# A nanobody against Chromobacterium violaceum CV_3559

The target is the UPF0225 protein CV_3559 from Chromobacterium violaceum.

Target sequence: MKSKKQARAACPCGGGELAACCGRYLGPDASPAPTAQALMRSRYSAYALGLEDYLLATWHPSTRPEALHLDEDAGVVKWIGLEVKRCEAGSERDAEGVVEFVARCKVGGKAERMHETSRFLREDGRWYYVSGLVA

Starting nanobody, numbered sequentially along the chain: EVQLVESGGGLVQPGGSLRLSCAASGRNLYFLAMAWYRQAPGKGRELVAGIAAGGGTDYADSVKGRFTISRDNAKNTLYLQMNSLRPEDTAVYYCAASLENRLGEGSRNPEYWDYWGQGTLVTVSS

In silico complex, binder last:
């Protein structure tokens, strides 16, 4: 890296430096997220960073959209914070997990809040996002 | 809590275009799964296109390549751009929203949608 500005990027999920946090899971050759919470945080970071391929690859096939168009949200939606409220199961040995969280963003410059309870499944050693219920 | 109001329906010749709008209130539509359904006379409601919270899209096979679902988050409005219209597209078009963020299998069943608009009529005829 030639720029000092990129040496210690913060993770969008709030867990510290990106490389030591969600960055461990983001990318084609990265390790899979080991828990439902880790996957949920990494998907939040992927939305914030515009990483469509990661989002589609970690979406359970039964609920996966045909396409994402994150570039159409660029400049309009900005993610500004994440708070995990609760986890039910979702450990490395579980088959299912639930993560309840609040995500904060600006949509068209206006502050907004999303409170979601998300369901996850672990299949073939990998966690997948299935669906979320917005409160 | 969520109110949906469709507009933009009308009479159009085959091969023409229309853009339907669905104004949402009560919640920011970015956080909702949303869809367009249509109902032709004497038939049930069928999914036309869906968009997940966060931007993922699906389309019915019969409209792929001709219709585009989109949204303007600043205006809290969902759109359906309909091109190359055919007489079989004649129907009342409904905007729907769900608090559950999913597409695929679940989005095809009308019973999974929590909120519906009143509909807007599209007639494709010479």
């Amino acid at each position: 890296m030639k720029s000092k500005k990129q040496a210690r990027a913060a993770c969008p999920c709030g867990g510290g430096e990106l490389a030591a946090c969600c960055g461990r899971y983001l990318g084609p050759d990265a390790s899979p997220a080991p828990t439902a919470q880790a996957l949920m945080r990494s998907r939040y970071s992927a939305y914030a960073l515009g990483l469509e391929d990661y989002l589609l690859a970690t979406w359970h096939p039964s609920t996966r959209p045909e396409a994402l168009h994150l570039d159409e949200d660029a400049g309009v939606v900005k993610w500004i914070g994440l708070e995990v409220k609760r986890c039910e199961a979702g450990s490395e040995r579980d088959a299912e997990g639930v993560v309840e969280f609040v995500a904060r963003c600006k949509v068209g410059g206006k502050a907004e809040r999303m409170h979601e309870t998300s369901r996850f499944l672990r299949e073939d050693g990998r966690w997948y996002y299935v669906s979320g219920l917005v409160a | 809590e969520v109110q949906l109001v469709e507009s933009g329906g009308g009479l159009v010749q085959p091969g023409g275009s229309l853009r339907l709008s669905c104004a949402a209130s009560g919640r920011n539509l970015y956080f909702l799964a949303m869809a367009w359904y249509r109902q032709a006379p004497g038939k049930g409601r069928e999914l036309v296109a869906g968009i997940a919270a966060g931007g993922g899209t699906d389309y019915a096979d019969s409209v792929k390549g001709r219709f585009t679902i989109s949204r303007d988050n600043a205006k809290n409005t969902l759109y359906l751009q309909m091109n190359s219209l055919r007489p079989e597209d004649t129907a009342v078009y409904y905007c729907a929203a769900s608090l559950e963020n999913r597409l695929g299998e679940g989005s095809r069943n009308p019973e999974y949608w929590d909120y519906w608009g009143q509909g807007t009529l599209v007639t494709v005829s010479s």

All structures and binding effects described here are computed, and none has been measured.

## The CDR loops and the target's Thr63–His69 and Tyr129–Ala135 stretches

The first candidate swaps Asn28 to Met, Gly55 to Tyr, Thr57 to Ala and Glu100 to His. As long as these are included, the binder is predicted to fall far short of the starting design. Originally, Asn28, Thr57 and Glu100 hydrogen-bond to the target's Glu112, His69 and Ser131, respectively, while Gly55 grazes its Ala67–His69 loop. Losing those polar side chains may be the cost, but the new complex cannot be modelled reliably.

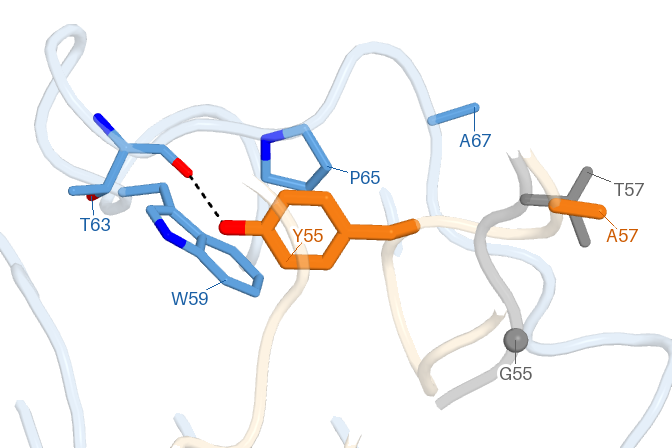
Gly55 to Tyr and Thr57 to Ala, with the old binder laid onto the new pose, old side chains in gray, new ones in orange, and target Trp59, Thr63, Pro65 and Ala67 in blue. Here and below, any dashes link polar atoms that lie close in one sampled model; the description keeps to bonds found in a majority of the models.

If CDR3 undergoes Leu99 to Arg, Glu100 to Gly, Arg102 to Leu and Leu103 to Ala, the complex is expected to form less readily. Leu99 and Leu103 pair their backbones with target Val134 and Thr63. Such bonds depend on loop shape, which the swaps may disturb, though the new pose is too uncertain to tell.

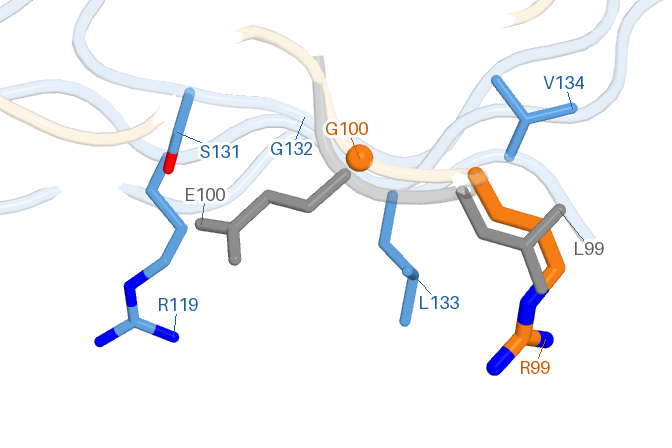
Leu99 to Arg and Glu100 to Gly, with target Arg119 and Ser131 through Val134.

Ala53 to Lys with Gly106 to Arg may leave the binder about as potent at binding as the start, according to the prediction. Where alanine only brushes target Tyr47, lysine lies against target Met114 and forms a salt bridge with Glu116. Position 106 finds no steady partner either way. Binder Thr57 and Asp58 lose hydrogen bonds to the target's Glu66–His69 loop, perhaps cancelling the gain, and the swaps are not kept.

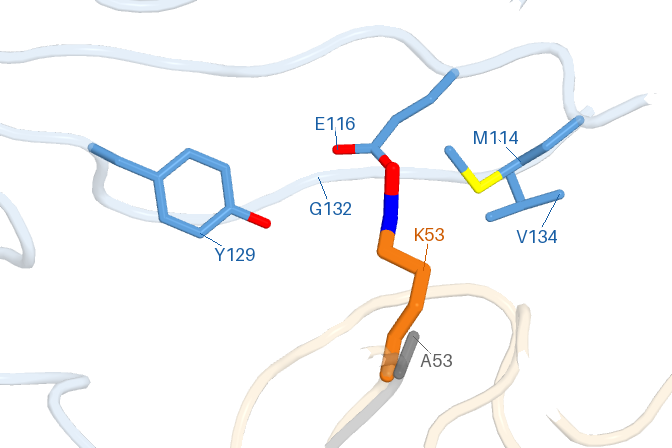
Ala53 to Lys, with target Met114, Glu116 and Val134.

With Arg27 to His, Ala53 to Tyr, Asp58 to Tyr and Leu103 to Tyr, the binder is predicted to bind far less avidly. Arg27, Asp58 and Leu103 start out bonded to the target backbone at Ala135, Glu66 and Thr63. So many new rings could crowd the interface, but no dependable structure emerges to show it.

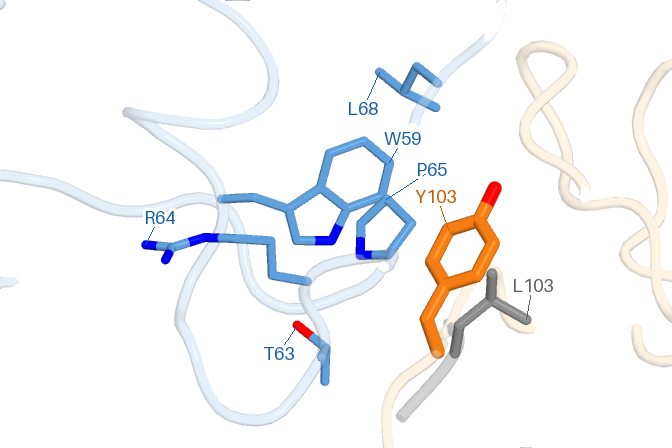
Leu103 to Tyr, with target Trp59, Thr63 and Pro65.

Bearing Gly56 to Tyr and Glu100 to Leu, the binder is computed to bind much less strongly, and its placement is uncertain. Gly56 skirts target Pro65, Ala67 and Leu68, where a ring may not fit. Leucine, meanwhile, has no polar group to take over Glu100's hydrogen bond to target Ser131.

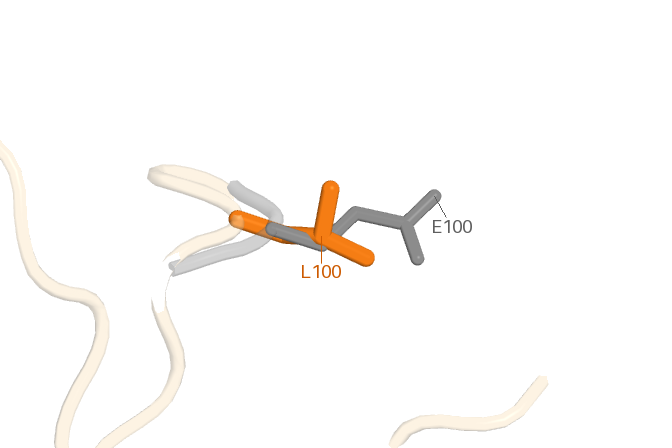
Glu100 to Leu, with the old binder laid onto the new pose and no target residue near enough to draw.

## CDR3 and CDR2 around the target's Glu116 and Gly132

The starting binder is next altered by Asn101 to Gln and Arg102 to Thr. Its predicted grip is thereby greatly tightened, making this the best design so far. Gln101 keeps the backbone pairing with target Gly132, trades a hydrogen bond to Tyr129 for one to Glu116, and touches Val134. Thr102 still meets target Thr63 and Ser131, adds Tyr129, and removes a positive charge from beside Arg119. Relief of that repulsion is a plausible cause, although the two swaps are not separated here.

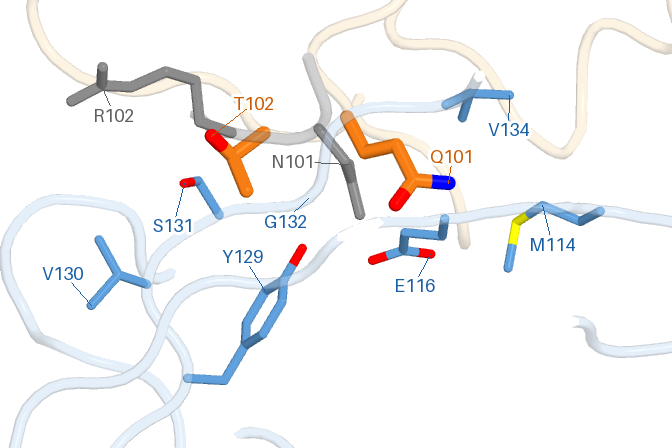
Asn101 to Gln and Arg102 to Thr, with target Glu116, Tyr129, Ser131 and Gly132.

Adding Ala53 to Lys, Gly54 to Leu, Leu103 to Ala and Gly106 to Arg is predicted to render the binder more potent at binding, and all four are carried forward. Lys53 forms a salt bridge with target Glu116, bonds to the Gly132 backbone and rests on Val134. Leu54 settles against target Tyr47, Trp79 and Met114, a hydrophobic patch that glycine has no side chain to cover. Ala103 and Arg106 meet target Pro65 and Thr63, where their predecessors have no steady contact. Lys53 and Arg106 made little difference earlier, so the other swaps or the new background probably matter.

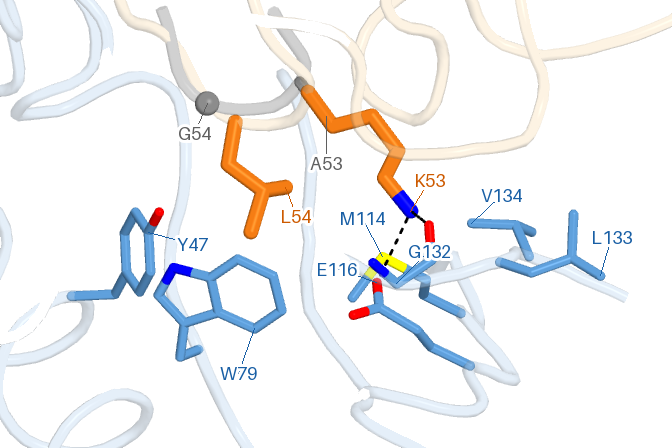
Gly54 to Leu and Ala53 to Lys, with target Tyr47, Trp79, Met114 and Glu116.

As long as Lys53 to Ala, Asp58 to Asn, Gln101 to Asn and Arg106 to Gly are included, the binder is expected to trail the best design so far by a wide margin. No reliable pose results. Alanine cannot keep the salt bridge to target Glu116, and glycine lacks the side chain that lay on Thr63, but the blame cannot be apportioned.

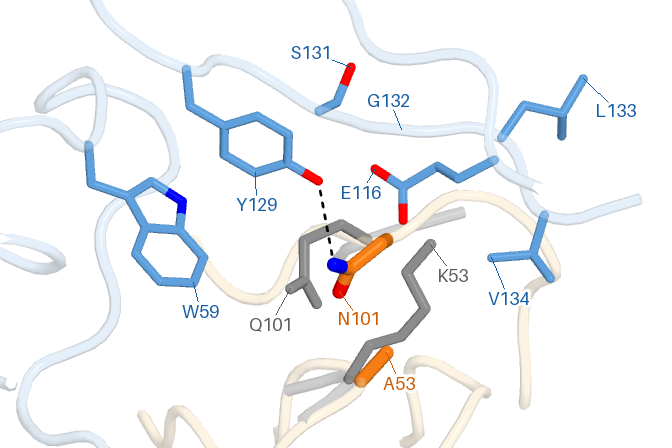
Gln101 to Asn and Lys53 to Ala, with target Trp59, Glu116, Tyr129 and Gly132.

## Contacts at the target's Val77, Pro65 and Glu66

If the binder undergoes Tyr30 to Phe and Ala103 to Leu, the complex is predicted to form far less readily. Phe30 keeps target Val77 and adds Val107, while Leu103 touches Pro65 as alanine does, so the local contacts explain little. Elsewhere, binder Lys53 loses its bond to target Gly132 and Leu54 leaves target Met114, suggesting that CDR2 shifts.

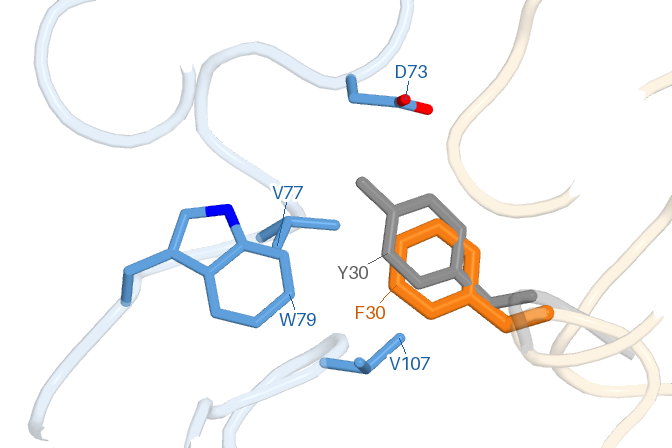
Tyr30 to Phe, with target Asp73, Val77, Trp79 and Val107.

With Asp58 to Asn alone, the modelled binder may well bind less avidly. The swap removes a negative charge near target Glu66, which sounds helpful, but the hydrogen bond to that residue's backbone goes too. Aspartate's bond may be worth more than its repulsion costs.

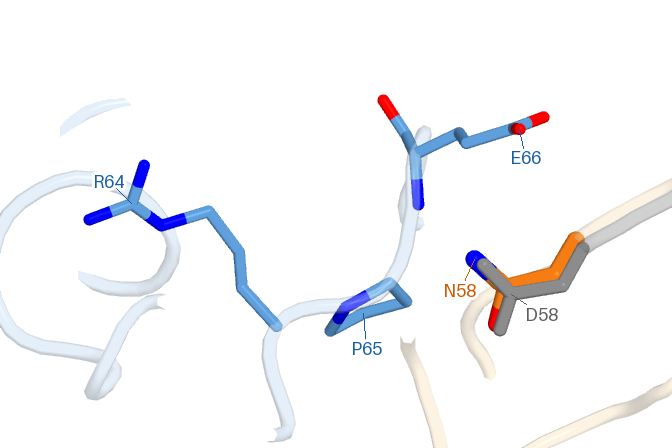
Asp58 to Asn, with target Arg64, Pro65 and Glu66.

## The target's strands and their neighbouring contacts

Bearing Lys53 to Phe, the binder is computed to bind less strongly. The ring keeps the contact with target Val134 but supplies neither the salt bridge to Glu116 nor the hydrogen bond to Gly132. Hydrophobic bulk alone seems insufficient here.

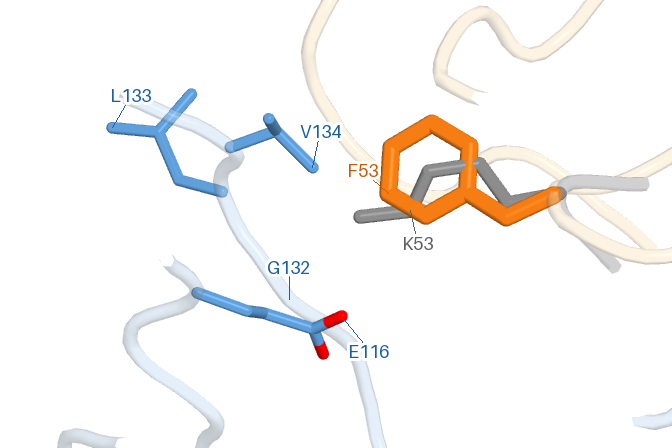
Lys53 to Phe, with target Glu116, Gly132 and Val134.

The binder is altered by Gln101 to Asn, restoring the original residue. Its predicted grip tightens slightly, and this becomes the best design so far. The shorter amide gives up packing against target Trp59, Tyr129 and Ser131 for a hydrogen bond to Tyr129, while the backbone stays paired with Gly132. This hints that Thr102 drove the earlier large gain, though the background has since changed.

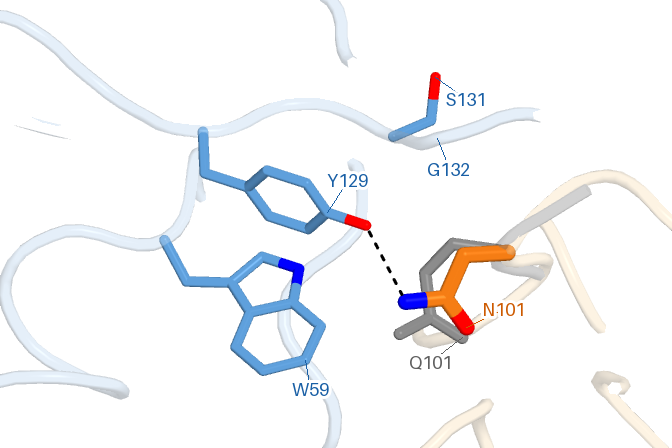
Gln101 to Asn, with target Trp59, Tyr129, Ser131 and Gly132.

As long as it carries Tyr30 to Leu, Gly56 to Asn, Gly104 to Val and Arg106 to Trp, the binder is predicted to underperform badly. In the best design so far, Tyr30 hydrogen-bonds to target Asp73, which a leucine side chain cannot do. Both glycines skim the target loop around Pro65 and may have little room to grow, but this candidate cannot be placed with confidence.

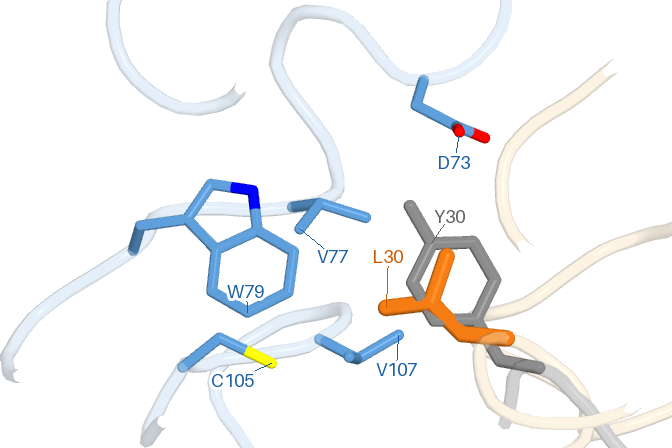
Tyr30 to Leu, with target Asp73, Val77 and Trp79.

If the binder undergoes Lys53 to Asn, the complex is expected to form less readily. Lysine runs along target Met114 and Val134 and engages Glu116 and Gly132, whereas asparagine hardly reaches this surface. As with phenylalanine, the missing polar bonds probably matter.

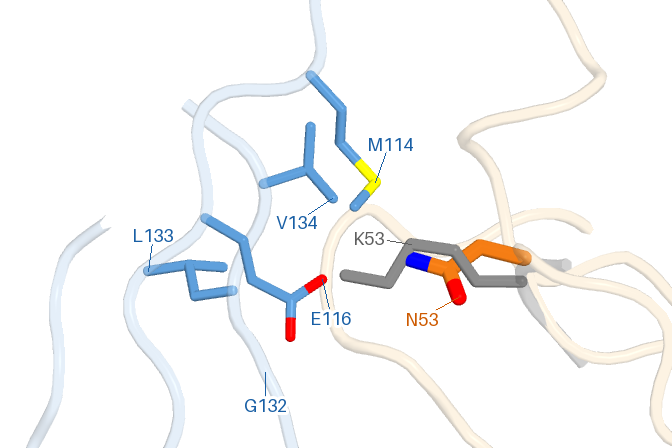
Lys53 to Asn, with target Met114, Glu116, Gly132 and Val134.

Lys53 to Ala, Leu99 to Lys, Glu100 to Asp and Arg106 to Leu are together predicted to render the binder far less potent at binding. Alanine again forfeits the salt bridge, and the shorter Asp100 might miss target Ser131 and Leu133. Without a trustworthy pose, that remains conjecture.

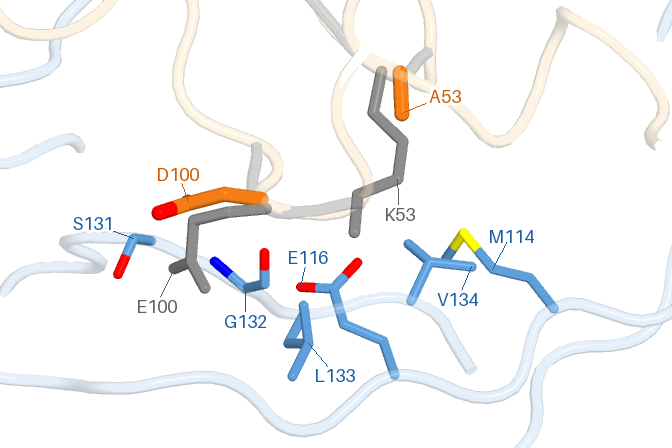
Lys53 to Ala and Glu100 to Asp, with target Glu116, Ser131 and Leu133.

## The target's Ser62–His69 loop and its C-terminal strand

With Asp58 to Trp and Glu105 to Gln, the modelled binder may well bind far less avidly. Trp58 lies against target Pro65 and Glu66 without aspartate's hydrogen bond, and the neighbouring binder Tyr59 loses its own bond to Glu66. Position 105 only grazes target Ser62 either way, so suspicion leans toward the tryptophan, without proof.

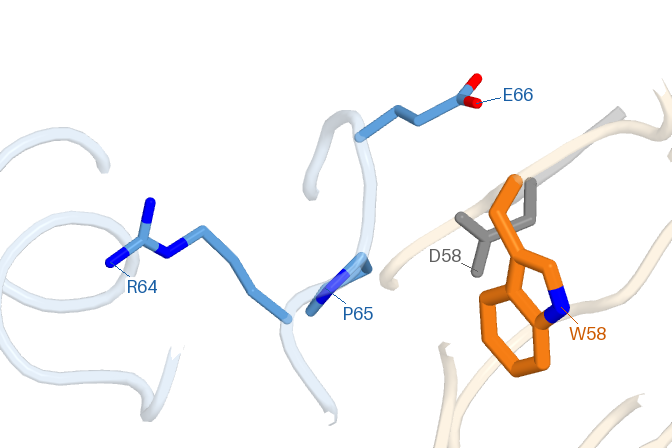
Asp58 to Trp, with target Arg64, Pro65 and Glu66.

Bearing Lys53 to Ala, Asp58 to Asn, Ala103 to Leu and Arg108 to Ser, the binder is computed to bind much less strongly. The salt bridges from Lys53 to target Glu116 and from Arg108 to target Glu66 both vanish. Leu103 only brushes target Pro65, and binder Glu100 lets go of target Ser131 and Leu133. Asn58 does bond to the Glu66 backbone this time, apparently not enough to compensate.

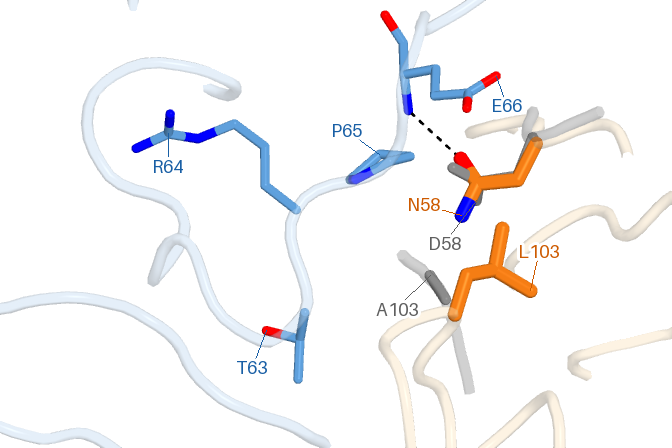
Asp58 to Asn and Ala103 to Leu, with target Thr63 through Glu66.

The binder is altered by Leu99 to Arg and Arg106 to Gly. Its predicted grip is thereby greatly loosened. Arg99 actually gains contacts with target Leu133 and Val134, while Gly106 loses the packing on Thr63. Farther off, binder Thr57 and Tyr59 lose their bonds to target His69 and Glu66, so the weaker hold on that loop may outweigh the local gain.

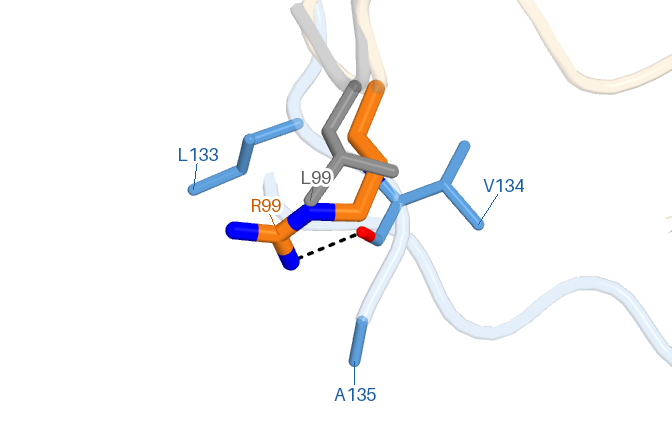
Leu99 to Arg, with target Leu133, Val134 and Ala135.

## CDR1 and CDR2 near the target's Asp73

As long as Tyr30 to His, Lys53 to Tyr, Gly55 to Trp and Tyr59 to Asn are included, the binder is expected to fall far behind the best design so far. His30 leaves target Asp73 and Val77 for Val107 and Glu112, while Trp55 takes up those vacated residues and Leu70. Tyr53 hydrogen-bonds to target Glu116 and Gly132 but carries no charge, and Asn59 keeps the backbone bond to target Glu66. The added packing seemingly cannot replace the salt bridge and the Tyr30 hydrogen bond, though no swap is isolated.

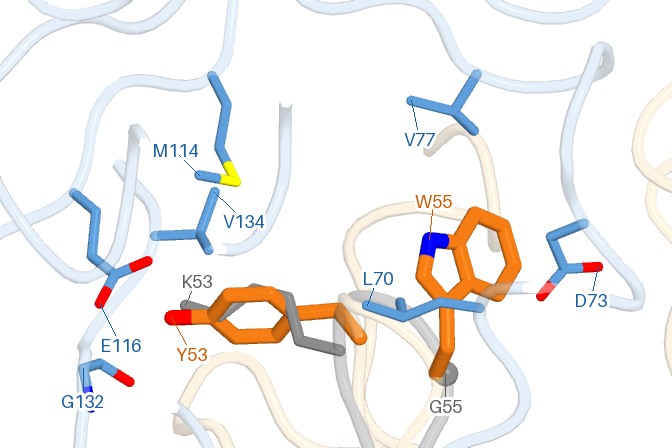
Lys53 to Tyr and Gly55 to Trp, with target Leu70, Asp73, Val77, Met114 and Glu116.

## The interface as a whole

The best design overall carries Ala53 to Lys, Gly54 to Leu, Arg102 to Thr, Leu103 to Ala and Gly106 to Arg. It is predicted to bind far better than the start, with a confidently modelled interface.

Final sequence: EVQLVESGGGLVQPGGSLRLSCAASGRNLYFLAMAWYRQAPGKGRELVAGIAKLGGTDYADSVKGRFTISRDNAKNTLYLQMNSLRPEDTAVYYCAASLENTAGERSRNPEYWDYWGQGTLVTVSS

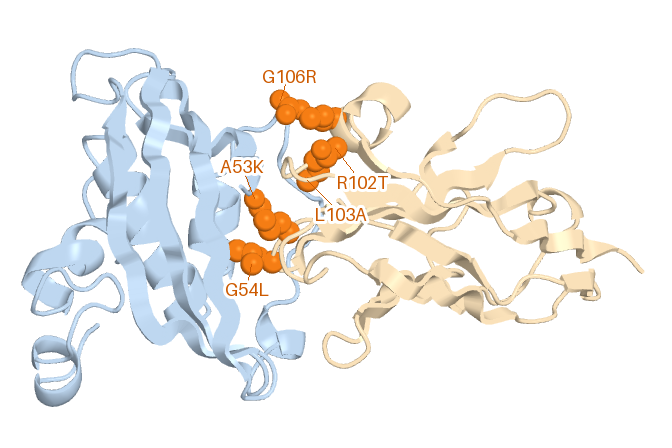
The whole final complex, with the target in pale blue, the binder in pale orange and the side chains that differ from the start as orange spheres.

In CDR2, the predictions favor a long, positive side chain at 53 to reach target Glu116, and aspartate at 58 beside the Glu66 backbone. Single swaps support both, along with a slight preference in CDR3 for Asn101, which bonds to target Tyr129. Evidence from combined swaps favors a hydrophobic Leu54 against target Tyr47, Trp79 and Met114, a neutral Thr102, a small Ala103 by target Pro65, and Arg106 on target Thr63. The favored design also keeps Tyr30, Thr57, Glu100 and Arg108 as polar partners for target Asp73, His69, Ser131 and Glu66, and pairs the backbones of 99 and 101 with the target's C-terminal strand.

The predictions argue against removing the charge at 53, replacing Asp58, or putting a positive charge near target Arg119. Every candidate that enlarges binder Gly55, Gly56 or Gly104, or replaces Tyr30, Leu99 or Glu100, also fares worse, though always alongside other swaps. Extra local contact appears to be a poor trade when it costs salt bridges or hydrogen bonds elsewhere.